# Mutating a nanobody against a DUF1064 protein

The target is a bacterial DUF1064 domain-containing protein, possibly just one domain of it. Its site consists mostly of strands and loops, where aromatic and aliphatic side chains lie beside acidic ones.

Target sequence: MKTPLRPRHKFHAKPTVNDGIRFASKKEAARYETLKLLQTAGEVLFFLRQTRFHLPGGTSWACDFLVFWADDHVSVEDVKGMRTEAFKRAKKQVEALYPIEIEEL

Starting nanobody: ELQLVESGGGLVQAGGSLTVSCAASGFTFDFPLQGWSRQAPGKERELVAAIFSNGSTLYADTVKGRFTISRDNAKNTLYLQMNSLKPEDTAMYYCAKVGRRGGRSYAYWGQGTQVTVSG

All structures and outcomes here are model predictions, not experimental measurements. Residues are numbered sequentially along each chain, not by an antibody scheme. Each design is made from, and compared with, the best design so far.

## L58I

Q: Binder Leu58, in CDR2, only grazes target Leu48. What does isoleucine do here?

A: The modelled interaction gets stronger, and L58I is kept. Ile58 brushes target Thr51, while binder Trp109 gains packing on target Leu45, so the benefit may be indirect.

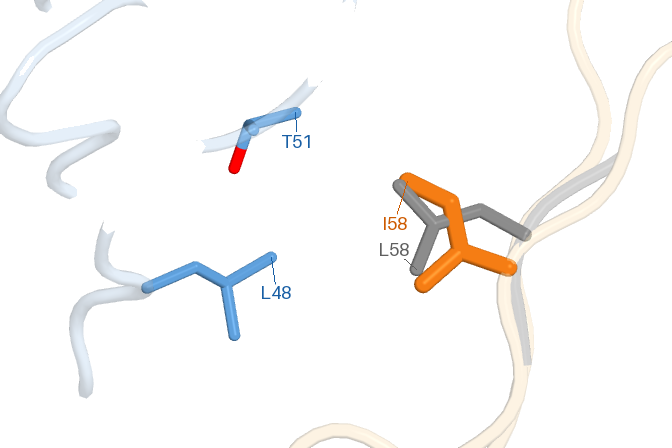
L58I, with the old side chain gray, the new one orange, and target Leu48 and Thr51 blue. Throughout, dashed lines are the polar contacts of just the one model drawn; the discussion ignores those that don't recur across predictions.

## A107S

Q: In CDR3, binder Ala107 rests against target Phe68 and shares a backbone hydrogen bond with target Asp72. How does serine fare?

A: Computed binding goes down sharply, so alanine stays. No reliable pose emerges; a hydroxyl may be poorly accommodated against the aromatic ring.

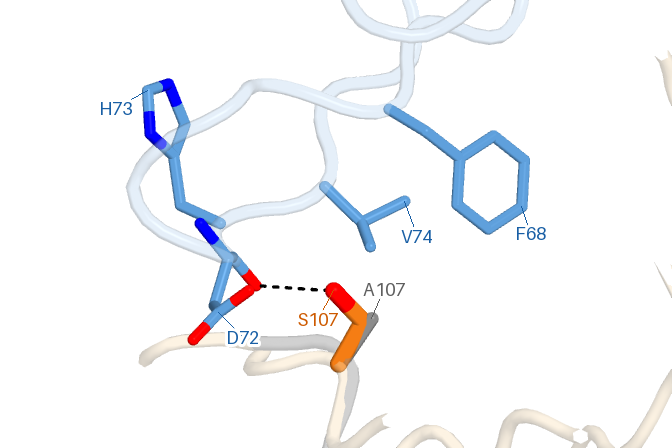
A107S, with target Phe68, Asp72, His73 and Val74.

## I58H

Q: Binder Ile58 makes light contact with target Thr51. What follows from histidine?

A: The mutation is computed to be unfavorable and is dropped. His58 does settle against target Leu48, but that contact may not repay the cost of housing a bulkier, polar ring.

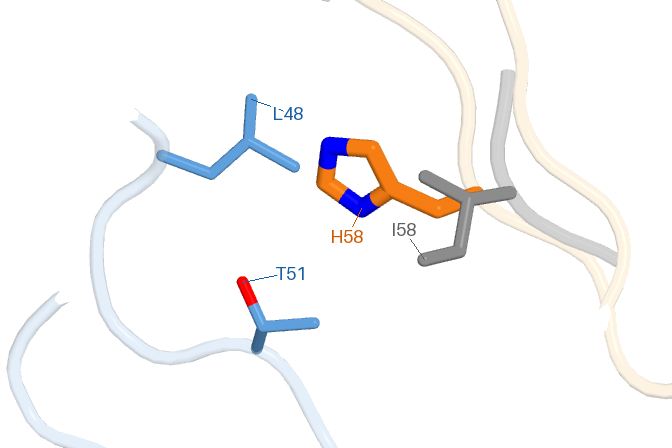
I58H, with target Leu48 and Thr51.

## F52R

Q: Binder Phe52, in CDR2, lies against target Phe53 and Tyr98. What if it becomes arginine?

A: The modelled interaction gets weaker, and Phe52 remains. The nanobody sits differently, with Arg52 hydrogen-bonding to the backbone of target Ala41. A charged group probably suits the aromatic patch less well than a nonpolar one.

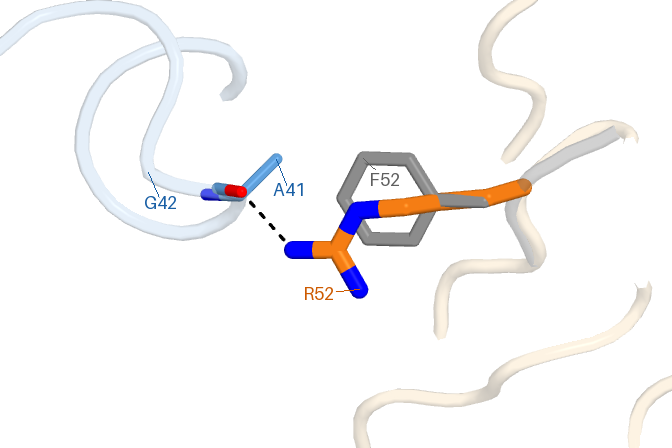
F52R near target Ala41 and Gly42, with the old binder laid onto the new pose.

## V98M

Q: Binder Val98, in CDR3, packs against target Val74. How does the longer methionine compare?

A: Computed binding goes down, and valine is retained. Met98 still meets target Val74, but binder Trp109 loses target Leu45. The extra length may disturb the surrounding fit.

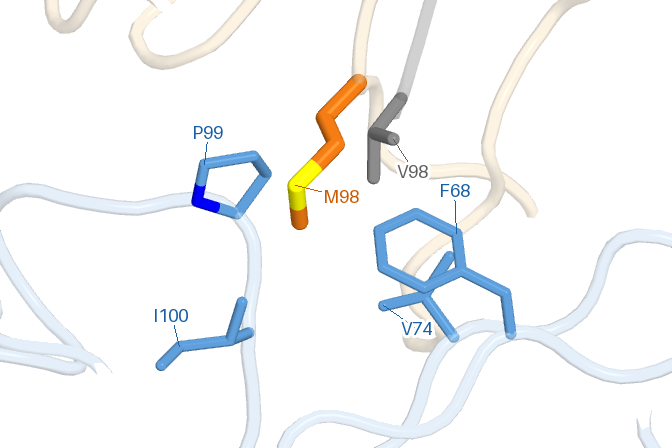
V98M, with target Phe68, Val74, Pro99 and Ile100.

## R100G

Q: Binder Arg100, in CDR3, leans on target Pro99 and hydrogen-bonds to the backbone of target Ile100. What does glycine change?

A: Computed binding is about level, and the mutation is not adopted. Gly100 only skims target Pro99, while binder Val98 gains packing on target Phe68, which may offset the lost contacts.

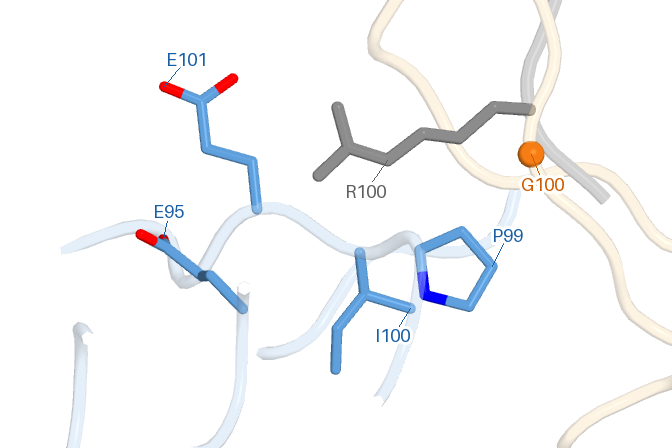
R100G, with target Glu95, Pro99, Ile100 and Glu101.

## F52I

Q: Binder Phe52 contacts target Phe53 and Tyr98. What happens with isoleucine?

A: Computed binding goes up, and F52I is carried forward. The pose shifts, with Ile52 still against target Tyr98. Binder Leu33 gains target Pro99, and binder Ile58 gains target His54 and Tyr98. Framework Ser37 and Glu44 lose target Phe46 and Gln39, respectively. A smaller nonpolar side chain plausibly lets CDR1 and CDR2 settle closer.

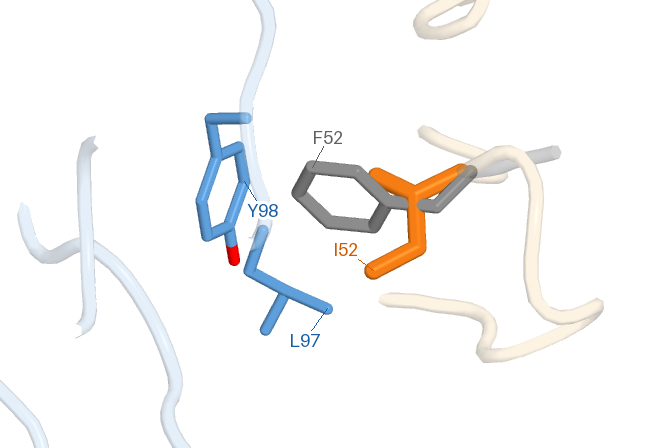
F52I near target Leu97 and Tyr98, with the old binder laid onto the new pose.

## P32Y

Q: Binder Pro32, in CDR1, sits against target Pro99. What is the effect of tyrosine?

A: It is computed to be highly unfavorable, so proline stays. Tyr32 meets target Glu43 in a different pose, suggesting that the large ring cannot reproduce the compact fit between two prolines.

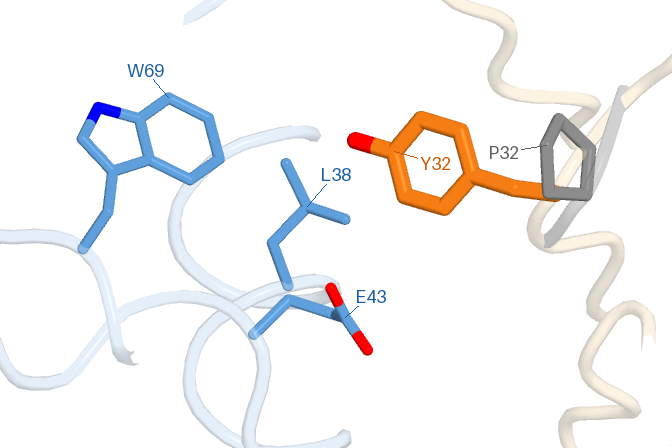
P32Y near target Leu38, Glu43 and Trp69, with the old binder superposed on the new pose.

## Y106E

Q: Binder Tyr106, in CDR3, lies across target Asp72 and His73. How does glutamate do?

A: The modelled interaction gets much weaker, and the mutation is discarded. The nanobody docks differently, with Glu106 just grazing target Leu38. Losing the ring and bringing negative charge toward target Asp72 could both contribute.

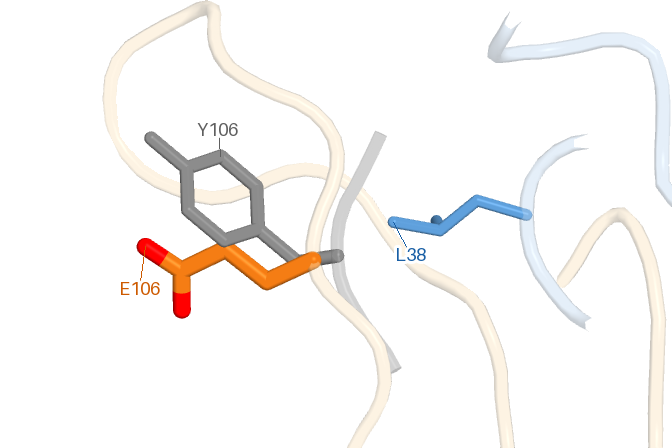
Y106E near target Leu38, with the old binder laid onto the new pose.

## P32G

Q: What if binder Pro32, which rests on target Pro99, becomes glycine?

A: Computed binding goes down steeply, and Pro32 is retained. The pose changes, leaving Gly32 in faint contact with target Ala41. With both larger and smaller replacements disfavored, proline's particular shape and rigidity probably matter.

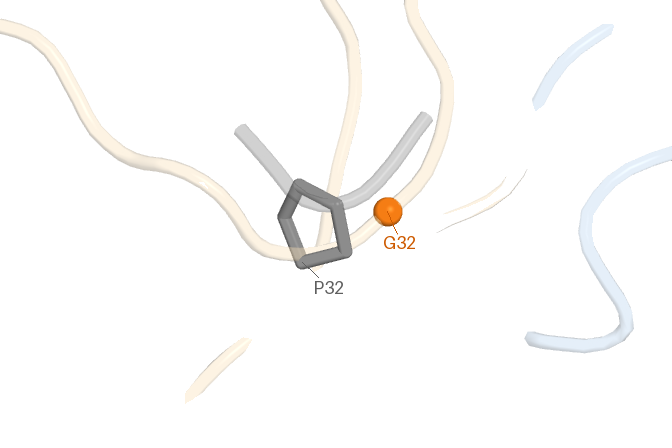
P32G, with the old binder laid onto the new pose and no target residue near enough to draw.

## R104A

Q: Binder Arg104, in CDR3, packs against target His73. What comes of alanine?

A: The change is computed to be strongly unfavorable and is not kept. Ala104 has no consistent target contact, and framework Leu47 loses target Leu48. Arginine's reach may help steady the wider interface.

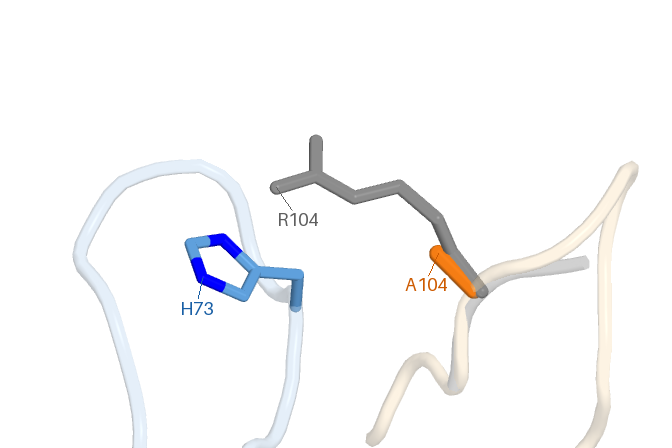
R104A, with target His73.

## R100S

Q: Binder Arg100 now contacts target Pro99 and forms a salt bridge with target Glu101. How does serine compare?

A: The modelled interaction gets far weaker, so arginine stays. No dependable pose is found. Glycine was tolerated before the pose shifted, when this salt bridge was absent, so arginine may have become more important since. A difference between serine and glycine themselves is also possible.

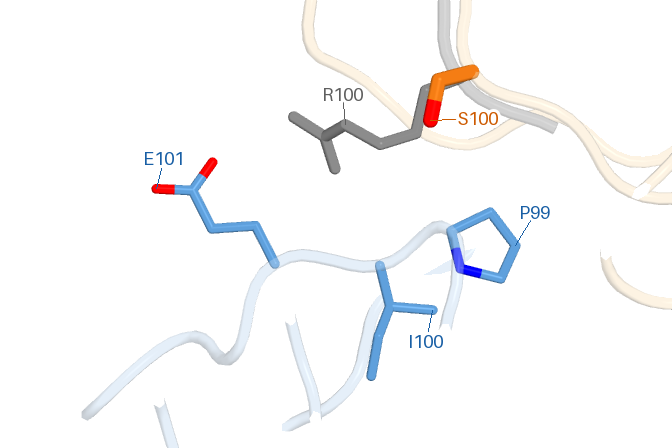
R100S, with target Pro99, Ile100 and Glu101.

## I58S

Q: Binder Ile58 now lies against target His54 and Tyr98. What does serine do there?

A: It is computed to be favorable and joins the best design so far. Ser58 keeps only target His54, so the contacts do not explain the gain. Given the leucine and histidine results, a compact side chain may simply fit more easily.

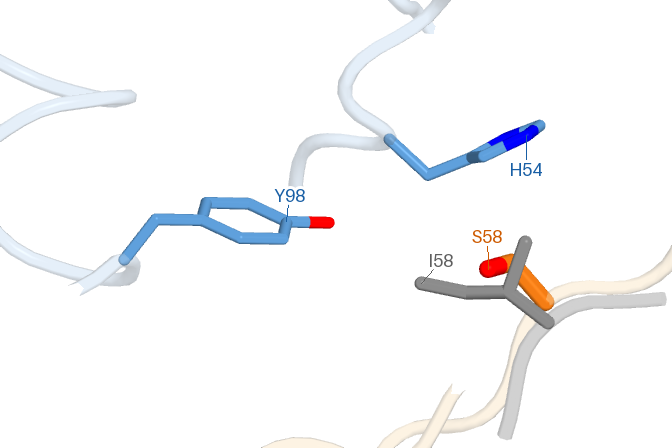
I58S, with target His54 and Tyr98.

## G99S

Q: Binder Gly99, in CDR3, lightly brushes target Pro99. What happens when it becomes serine?

A: Computed binding goes down, leaving glycine in place. Ser99 makes the same faint contact, while binder Tyr108 loses its packing on target Asp72. Glycine may permit a loop shape that serine strains.

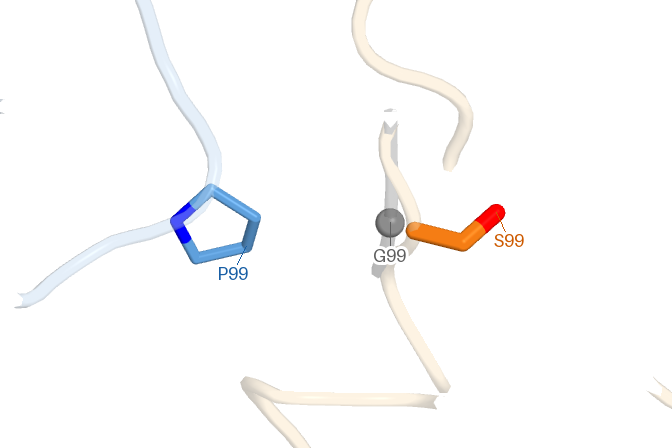
G99S, with target Pro99.

## V98G

Q: Binder Val98 now rests against target Pro99. How does glycine fare?

A: The modelled interaction gets much weaker, and valine remains. The nanobody cannot be placed with confidence. Since methionine is also disfavored, this position seems to need nonpolar bulk of about valine's size.

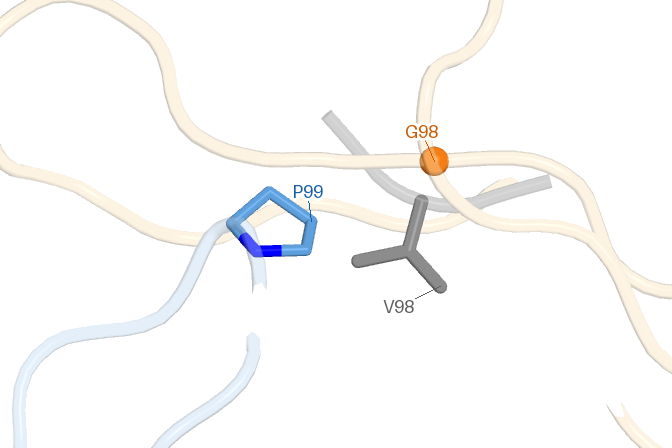
V98G near target Pro99, with the variant laid onto the earlier design's pose.

## L33F

Q: Binder Leu33, in CDR1, nestles against target Tyr98 and Pro99. What does phenylalanine bring?

A: Computed binding goes down by a wide margin, so leucine stays. In a different pose, Phe33 contacts target Leu37, Thr40 and Ala41. The ring is probably too bulky for leucine's place.

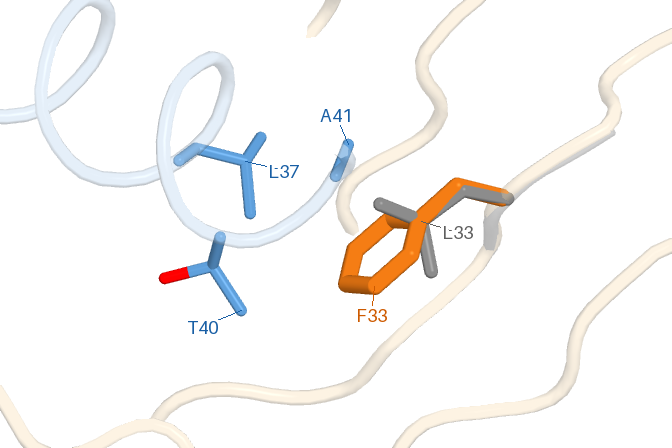
L33F near target Leu37, Thr40 and Ala41, with the old binder superposed on the new pose.

## F52I+L58S

The best design overall is F52I+L58S, with position 58 reaching serine by way of isoleucine. Its modelled interaction is far stronger than the starting nanobody's, and its interface is predicted with confidence.

Final nanobody: ELQLVESGGGLVQAGGSLTVSCAASGFTFDFPLQGWSRQAPGKERELVAAIISNGSTSYADTVKGRFTISRDNAKNTLYLQMNSLKPEDTAMYYCAKVGRRGGRSYAYWGQGTQVTVSG

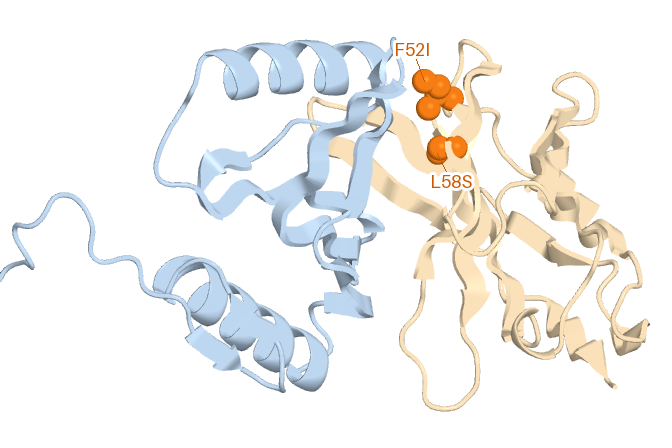
The whole final complex, with the target pale blue, the binder pale orange, and the F52I+L58S side chains as orange spheres.

## What this target wants from a binder

The predictions favor closely sized nonpolar side chains around target Tyr98 and Pro99, supplied by binder Pro32, Leu33, Ile52 and Val98. Beside target His54, the small serine does best of the residues tried at binder position 58.

In CDR3, they favor Arg100 pairing with target Glu101, a flexible Gly99, a long Arg104, aromatic Tyr106 over target Asp72 and His73, and small, nonpolar Ala107 against target Phe68. Binder Ser105 and Ala107 form backbone hydrogen bonds with target Val74 and Asp72, respectively. Framework Arg45, Leu47 and Trp109 together cover target Phe46, Leu48 and Phe68, though no mutation tests them.

On the binder, the predictions argue against aromatic rings at 32, 33 or 58, glycine at 32 or 98, methionine at 98, arginine at 52, glutamate at 106, and serine at 99 or 107. In the final pose, they also disfavor shortening Arg100 or Arg104.